Student: The target is a peroxiredoxin family protein from Rhodospirillales: MKETSRRRLSVVLFSGDYDRVHYSLAIASAAAAIDRPVSLFLTGNGLKLILDDFEGVPGWSLLGNSENGQSALKRDQEHHKNGICTIDATLKACVELNVKIYRCEMGIVIAGLNKKAFRDDLPLKSGGLSTFLSEAEKDGGQIIFI

The starting binder is an antibody Fv: VH: QVQLQESGPGLVKPSETLSLTCTVSGFSVDTDSDHWVRQAPGKGLEWLGVIDLYGDTYYNTPFTSRLTISVDTSKNQFSLKLSSVTAADTAVYYCARFKTGTIAHWGQGTLVTVSS VL: EIVLTQSPDFQSVTPKEKVTITCRASQSVSTSLHWYQQKPDQSPKLLIKHASKLASGIPSRFSGSGSGTDFTLTINSLEAEDAATYYCQQSFSNRPTFGQGTKLEIK

In silico complex, binder last:
């Protein structure tokens, strides 16, 4: 009896825009909360999500403006005011729910970022697209590109 | 460069309110979480509370009825008020900012003595 | 509340010895456990972050290990300047707590 294993949801996060990054975390955490295995592959400007704090400022505050023109920091504060889970809280929920988070080595170069600029408090995996795609296709998994 | 500097009276009478201010430079006070920690003479470190970038406060359980932490963004300061103090509240008080769960930036500390 | 219990409270040590200090959490803190050094009349200084990662500028004789509830700070080949009080701190919850401290003195 080959019963359905829970299909993996694999999210490629390429966008550095705050709204897209925030909702990517929302999708990833929601999928993990219903017991799906989840991979989150951070590349391009999406890597700004996991930048280390610098000069007293959260690294993710360097994400691009939301669609309404607000800075990442102001948009996140507005979400909190409106009872919407904030970006750091949603990232922590992903970690708690065992979402596999990959830091793309090629993506670091594409975004012009320094390998030493990333926070070191998360269980990050390093890997390329071939590793990600191999994991994503197991058991008929799904891929979302953002 | 990030700096935190405590200021306030060094002597407070019992039953009165201890009031301290932390002046922050090198970053805006409302961009991350700012904490108060104290250390009684010869004793260990005791976390008092935090005000986060959303303006929410969390206090250590023994202090929830006596402690208020607030922020003044126009002066780039955050403050501590501890009411109804006793000699047990004599301590060095530190303001601090966290970096990814660690306290990377500490003030120099200020001694507050509670005495008649 | 997550209580951190350090052991020992006090240790008198000889230079060049290996020193081990433990921190036990009342519940799992994963790897969100950090170590500080405090010398008399100074603010604490971060030594080890996230259980095992050496903070910038800290000598390699310091190391940390553990996860969950049991954590260890190790000083390989103690030096006289290492006489200080050591604290663990958890950041697993939004209400951080400190251990009670371990004082090391040089014989």
């Amino acid at each position: 009896m080959k019963e359905t294993s829970r299909r993996r949801l694999s999210v490629v996060l390429f966008s550095g825009d705050y709204d897209r990054v925030h909702y990517s975390l929302a999708i990833a955490s929601a999928a993990a909360a219903i017991d799906r295995p989840v991979s989150l592959f951070l590349t391009g400007n999406g890597l700004k999500l996991i930048l280390d704090d610098f000069e007293g400022v959260p690294g993710w505050s360097l994400l691009g403006n939301s669609e309404n023109g607000q800075s990442a920091l102001k948009r996140d504060q507005e979400h909190h005011k409106n009872g919407i889970c904030t970006i750091d809280a949603t990232l922590k929920a992903c970690v708690e729910l065992n979402v596999k988070i990959y830091r793309c080595e090629m993506g670091i170069v594409i975004a012009g970022l320094n390998k030493k600029a990333f926070r070191d408090d998360l269980p990050l995996k390093s890997g390329g697209l071939s590793t990600f795609l191999s994991e994503a296709e197991k058991d008929g998994g799904q891929i979302i590109f953002i | 460069q990030v700096q935190l500097q405590e200021s306030g009276p060094g002597l407070v009478k019992p039953s009165e309110t201890l009031s301290l201010t932390c002046t922050v430079s090198g970053f805006s006070v409302d961009t991350d979480s700012d904490h108060w920690v104290r250390q009684a003479p010869g004793k260990g470190l005791e976390w008092l509370g935090v005000i986060d970038l959303y303006g929410d406060t969390y206090y250590n359980t023994p202090f929830t009825s006596r402690l208020t932490i607030s922020v003044d963004t126009s002066k780039n300061q955050f403050s501590l008020k501890l009411s109804s103090v006793t000699a047990a509240d004599t301590a060095v008080y530190y303001c601090a900012r966290f970096k990814t769960g660690t306290i990377a930036h500490w003030g120099q500390g200020t001694l507050v003595t509670v005495s008649s | 509340e997550i209580v951190l219990t350090q052991s020992p409270d006090f240790q008198s040590v000889t230079p060049k010895e290996k020193v081990t200090i433990t921190c036990r959490a009342s519940q799992s803190v994963s790897t969100s456990l950090h170590w500080y050094q405090q010398k008399p009349d100074q603010s604490p200084k971060l030594l080890i972050k996230h259980a095992s990662k050496l903070a910038s500028g800290i000598p390699s004789r310091f190391s940390g290990s553990g996860s969950g509830t049991d954590f260890t700070l190790t000083i390989n080949s103690l030096e006289a300047e290492d006489a200080a009080t050591y604290y663990c701190q958890q950041s697993f919850s939004n209400r951080p707590t400190f251990g009670q401290g371990t004082k090391l003195e040089i014989k």

Where do they meet?

Tutor: The heavy chain faces an acidic target loop, D52 to P58, and a helix bearing D76, Q77 and H80. The light chain lies against target D120 and D121. Numbering is sequential along each chain. All structures and binding effects here are predictions, not experimental findings.

Student: Heavy-chain Y54 hydrogen-bonds to target D76 and rests against D76, Q77, H80 and T86. Is predicted binding gained or reduced with Y54F?

Tutor: Greatly reduced, and no reliable pose emerges. Phenylalanine lacks only the hydroxyl, so the bond to target D76 probably matters.

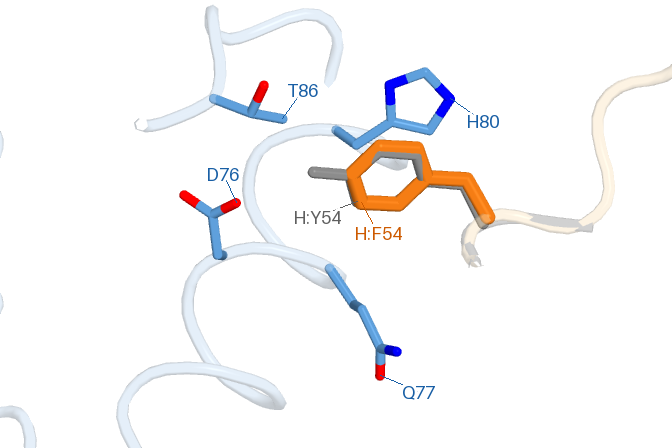
Heavy-chain Y54F, with the old side chain gray, the new one orange, and target D76, Q77, H80 and T86 blue. Dashes in these pictures mark polar contacts in a single prediction; the text counts only contacts that most of the models share.

Student: Heavy-chain L53 hydrogen-bonds through its backbone to target Q77. Will the target be bound less tightly after L53Y?

Tutor: Yes, less tightly, by prediction. The pose is uncertain, but tyrosine offers the same backbone, so its bulky ring may be the difficulty.

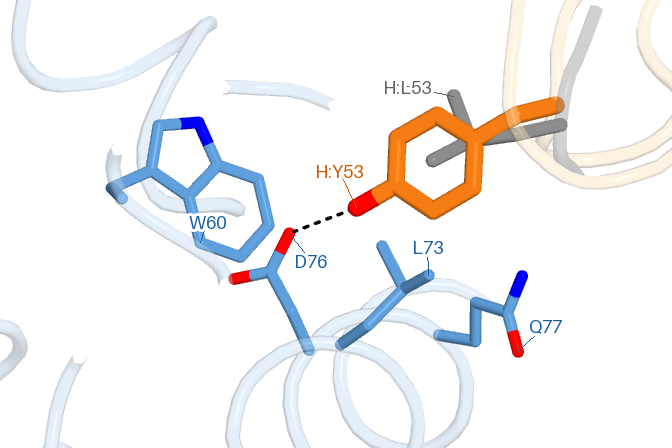
Heavy-chain L53Y beside target W60, L73, D76 and Q77.

Student: Heavy-chain F27 touches target G56, heavy-chain R97 bonds to that glycine's backbone, and heavy-chain Y54 lies along the helix. True or false: F27I/Y54L/R97Y changes binding very little.

Tutor: False; predicted binding deteriorates sharply. Without a dependable pose I cannot apportion blame, though leucine lacks both the ring and the hydroxyl that meet the helix.

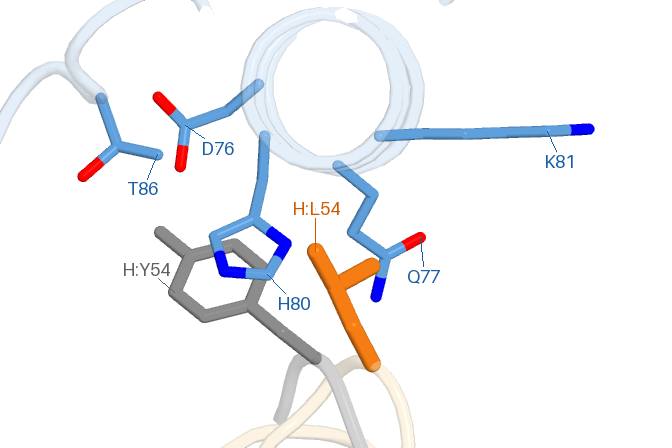
Heavy-chain Y54L, overlaid on the earlier design's pose, with target D76, Q77, H80 and T86.

Student: Would heavy-chain F27Y alone, at that contact with target G56, help or hurt the interaction?

Tutor: It is predicted to hurt. The geometry is unresolved, but an added hydroxyl may be costly to bury.

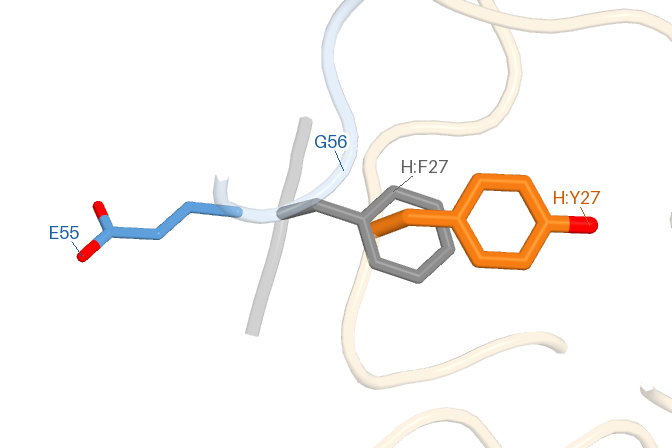
Heavy-chain F27Y near target E55 and G56.

Student: Heavy-chain L53 and D56 hydrogen-bond to target Q77 and H80, respectively. Does the L53M/D56L variant bind more tightly than the running best?

Tutor: No; computed binding is far weaker, with no trustworthy pose. A leucine side chain cannot hydrogen-bond to target H80, although the methionine could also contribute.

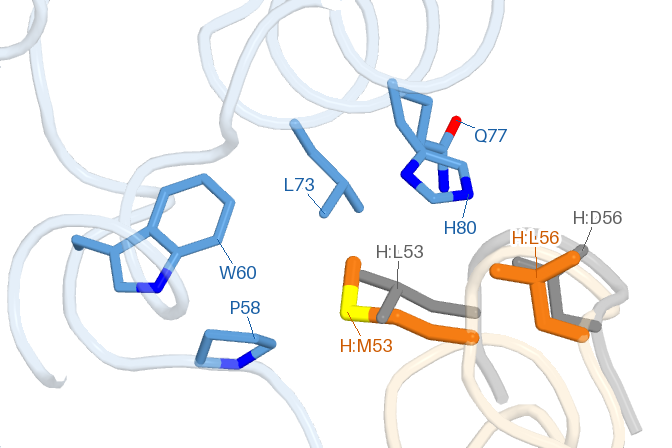
Heavy-chain L53M/D56L with target W60, Q77 and H80.

Student: Light-chain K49, in the framework, forms a salt bridge with target D120. Is light-chain K49L, combined with heavy-chain D56S at the target H80 contact, likely to gain or lose affinity?

Tutor: Likely to lose a great deal, the predictions say. No clear pose results, but removing charges from two polar contacts is a plausible cause.

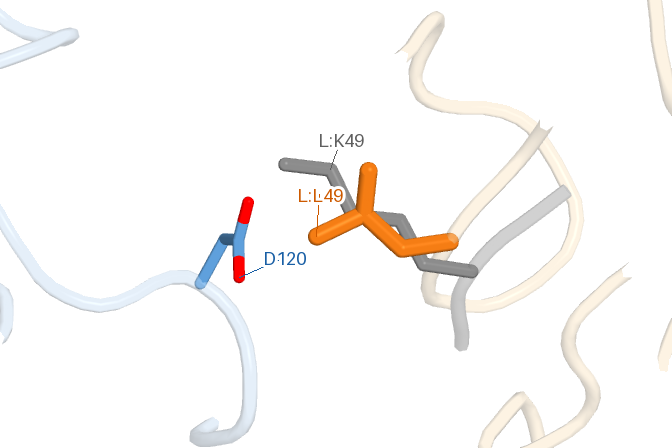
Light-chain K49L beside target D120.

Student: Heavy-chain T100, in CDR-H3, touches target D121, while heavy-chain D56 bonds to target H80. Is predicted binding gained or reduced with D56H/T100Y?

Tutor: Reduced. Both substitutions put rings in place of small polar groups and might crowd the site, but the pose is too uncertain to tell.

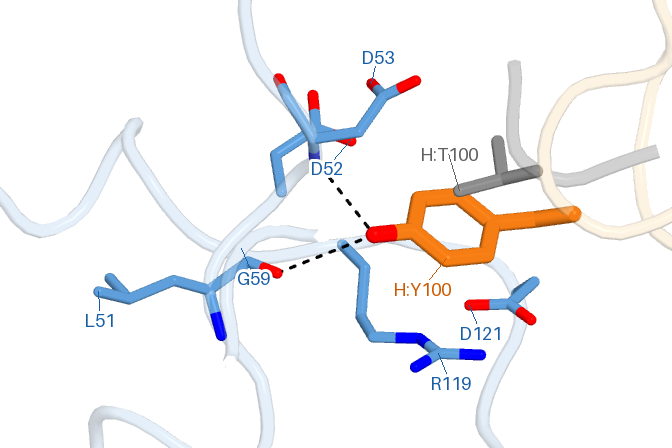
Heavy-chain T100Y among target D52, D53, R119 and D121.

Student: Will the target be bound less tightly after heavy-chain F27N replaces the ring against target G56?

Tutor: Yes, the prediction is less tightly, with no settled pose. Since tyrosine also fares worse, this position may prefer a nonpolar ring.

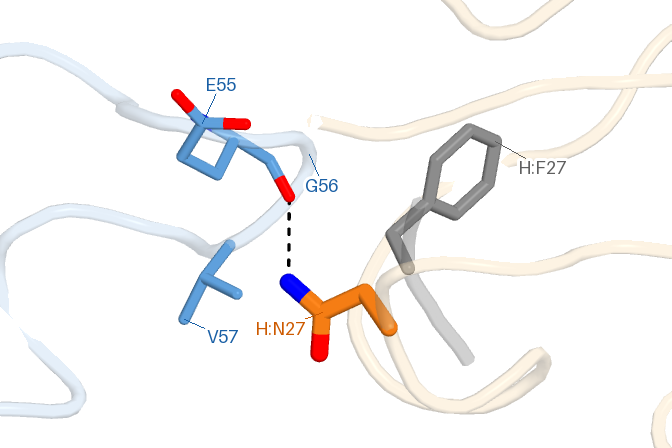
Heavy-chain F27N near target E55, G56 and V57.

Student: Heavy-chain D32, in CDR-H1, sits close to target D53, another aspartate. True or false: compared with the running best, still the starting design, D32Q changes binding very little.

Tutor: False; predicted binding improves greatly, and this becomes the running best. Glutamine only grazes the target loop, so relief of charge repulsion is the likely reason. Heavy-chain T100 also gains hydrogen bonds to target D52 and D53, and light-chain K53 trades its bond to target D120's backbone for a salt bridge.

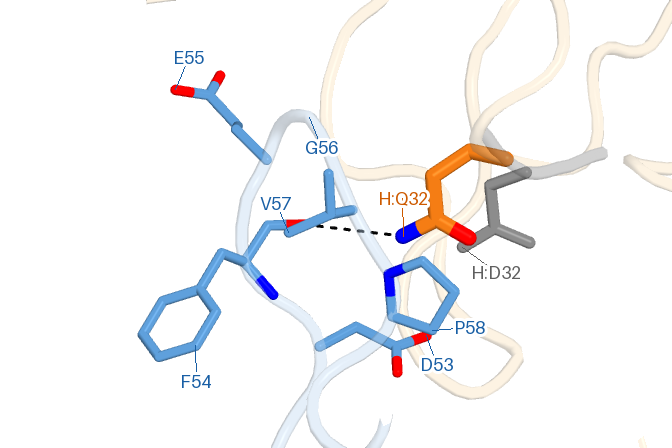
Heavy-chain D32Q against target D53 through P58.

Student: With D32Q kept, would heavy-chain Y54S help or hurt, where tyrosine meets target D76, Q77, H80 and T86?

Tutor: It is expected to hurt badly. No reliable pose emerges, but serine's hydroxyl probably cannot reach as far, and the ring's packing surface is gone.

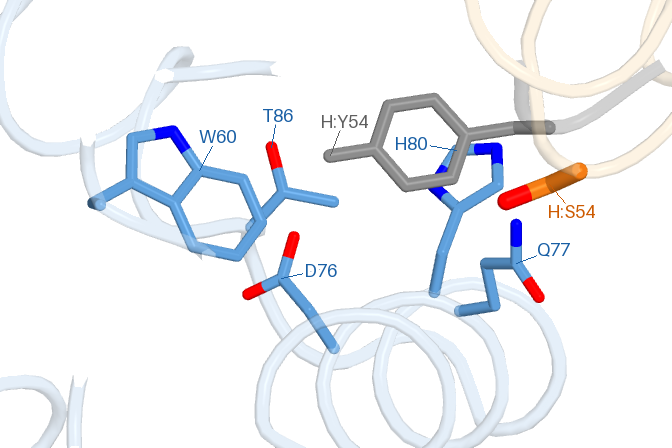
Heavy-chain Y54S with target D76, Q77, H80 and T86.

Student: That tyrosine's hydrogen-bond partner, target D76, is acidic. Does the heavy-chain Y54R variant bind more tightly than the running best?

Tutor: No; modelled binding is much weaker, and the placement is uncertain. An opposite charge on a flexible side chain apparently cannot replace a rigid ring presenting a hydroxyl.

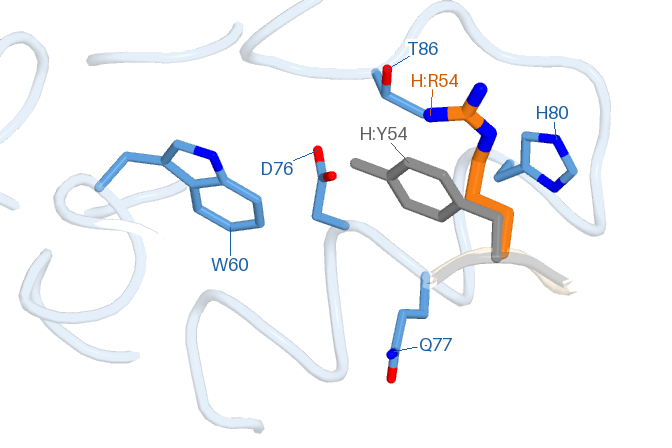
Heavy-chain Y54R, overlaid on the earlier design's pose, with target D76, Q77, H80 and T86.

Student: Heavy-chain T31 bonds to target G56's backbone and touches V57 and L73. Heavy-chain K99 rests on target D53, and light-chain F92 has no steady contact. Is heavy-chain T31N/K99N with light-chain F92K likely to gain or lose affinity?

Tutor: It is predicted to gain, and all three substitutions enter the running best. Heavy-chain N99 still touches target D53 and now bonds to G56's backbone, while heavy-chain N31 keeps only target L73. Light-chain K92 finds no steady partner here, and heavy-chain V2 and H105 add contacts with target E55. A better fit to the loop may explain the gain, but no substitution is isolated.

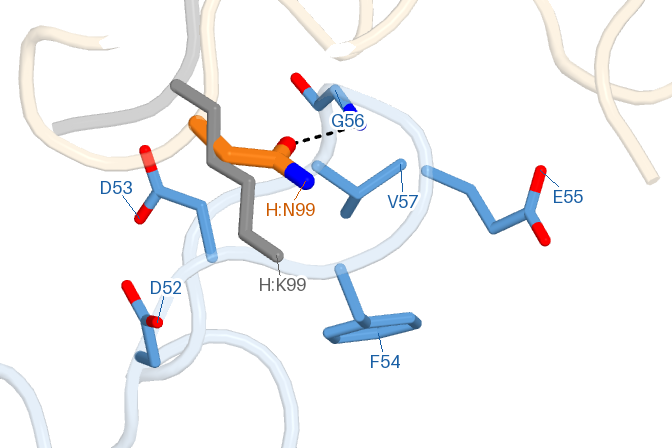
Heavy-chain K99N beside target D52 through V57.

Student: Heavy-chain T100 bonds to target D52 and D53 and touches R119 and D121. Light-chain K53 lies against target D120. Is predicted binding gained or reduced with heavy-chain T100H plus light-chain K53Y?

Tutor: Reduced. Histidine keeps most of those contacts and adds a bond to target R119, while tyrosine still touches target D120. The contacts do not readily explain the loss.

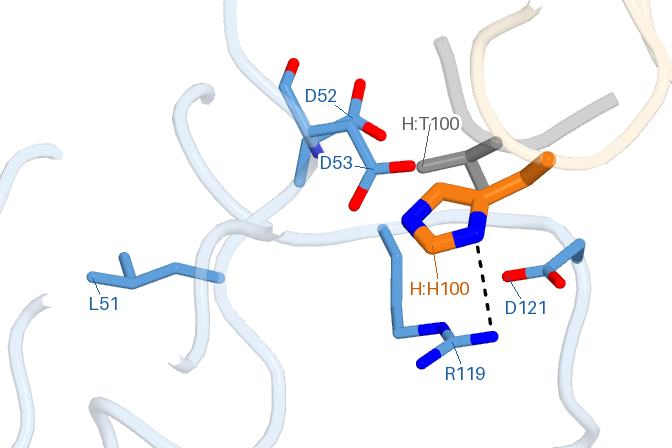
Heavy-chain T100H among target D52, D53, R119 and D121.

Student: Heavy-chain Q32 now rests on target G56 and V57, and heavy-chain Y54 retains its helix contacts. Will the target be bound less tightly after Q32I/Y54N?

Tutor: Yes, less tightly, as computed. Isoleucine only brushes the loop, and asparagine keeps just target H80, losing the D76 bond. Either loss could contribute.

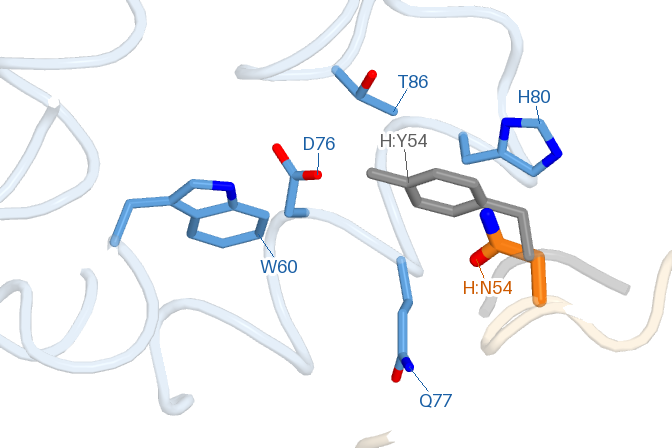
Heavy-chain Y54N with target D76, Q77, H80 and T86.

Student: Heavy-chain D30 makes a salt bridge to target K74 and a backbone bond to Q77. Heavy-chain N31 touches target L73. True or false: D30W/N31A changes binding very little.

Tutor: True, by prediction, so the running best stands. Tryptophan skims target Q77, and alanine skims target P58 and L73. The salt bridge may be worth little, or the substitutions may offset each other.

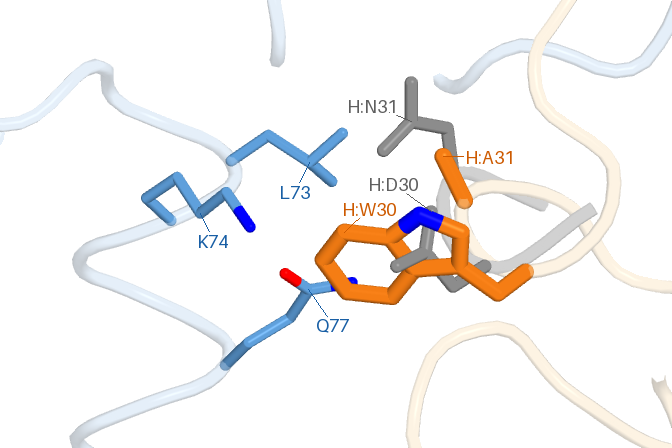
Heavy-chain D30W/N31A near target L73, K74 and Q77.

Student: Heavy-chain N31 still touches target L73, while heavy-chain F98 hardly reaches target D53 and G56. Would N31G/F98T help or hurt?

Tutor: It is predicted to help, and becomes the running best. Both new residues make only faint contact, but heavy-chain Q32 gains a hydrogen bond to target V57's backbone, and heavy-chain Y54 gains one to target T86. Some packing on target G56 and D121 is lost. The smaller residues may together let their neighbors settle better.

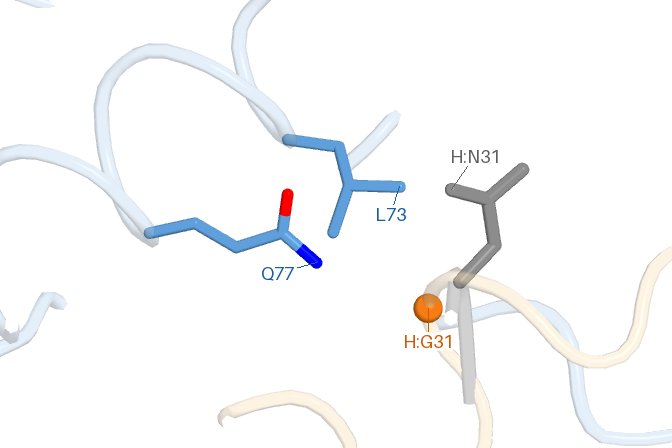
Heavy-chain N31G near target L73 and Q77.

Student: Heavy-chain N99 now bonds to the backbone of target D53, E55 and G56. Is N99L likely to gain or lose affinity?

Tutor: It is expected to lose heavily, so asparagine stays. Leucine merely rests against target G56. It is similar in size but lacks the amide, which suggests that those hydrogen bonds matter.

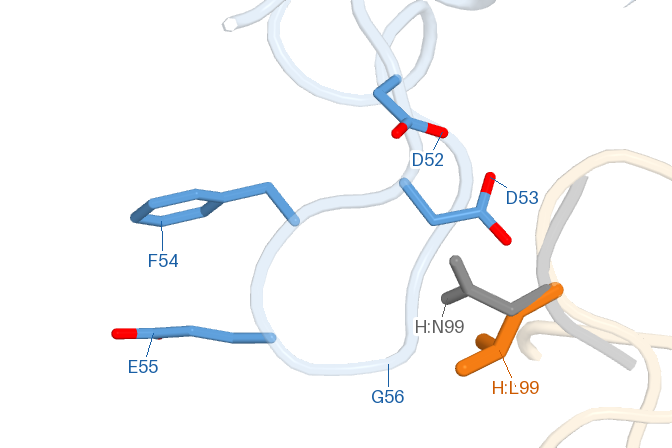
Heavy-chain N99L beside target D52 through G56.

Student: Which design ranks highest overall?

Tutor: The one carrying heavy-chain T31G/D32Q/F98T/K99N and light-chain F92K relative to the start: VH: QVQLQESGPGLVKPSETLSLTCTVSGFSVDGQSDHWVRQAPGKGLEWLGVIDLYGDTYYNTPFTSRLTISVDTSKNQFSLKLSSVTAADTAVYYCARTNTGTIAHWGQGTLVTVSS VL: EIVLTQSPDFQSVTPKEKVTITCRASQSVSTSLHWYQQKPDQSPKLLIKHASKLASGIPSRFSGSGSGTDFTLTINSLEAEDAATYYCQQSKSNRPTFGQGTKLEIK

Its predicted binding is far better than the starting design's. Its interface is confidently modelled and includes a salt bridge from light-chain K92 to target E96.

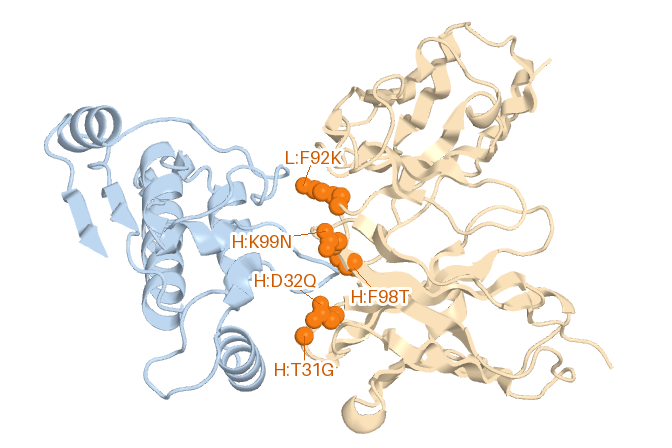
The final complex, with the target pale blue, the binder pale orange, and side chains that differ from the start as orange spheres.

Student: What does this target want from a binder?

Tutor: At the helix, the predictions favor tyrosine at heavy-chain 54, offering both a ring and a hydroxyl. They also favor keeping heavy-chain L53 and D56, though the latter changes only alongside other substitutions.

At the acidic loop, they favor neutral amides that bond to the target's backbone, heavy-chain Q32 and N99, with the nonpolar ring of heavy-chain F27 nearby. Small residues at heavy-chain 31 and 98, heavy-chain T100 and the light-chain lysines near target D120 are supported only by combined substitutions.

They disfavor a negative charge at heavy-chain 32, a hydrophobic replacement for the amide at heavy-chain 99, and every tested variant that gives up heavy-chain Y54.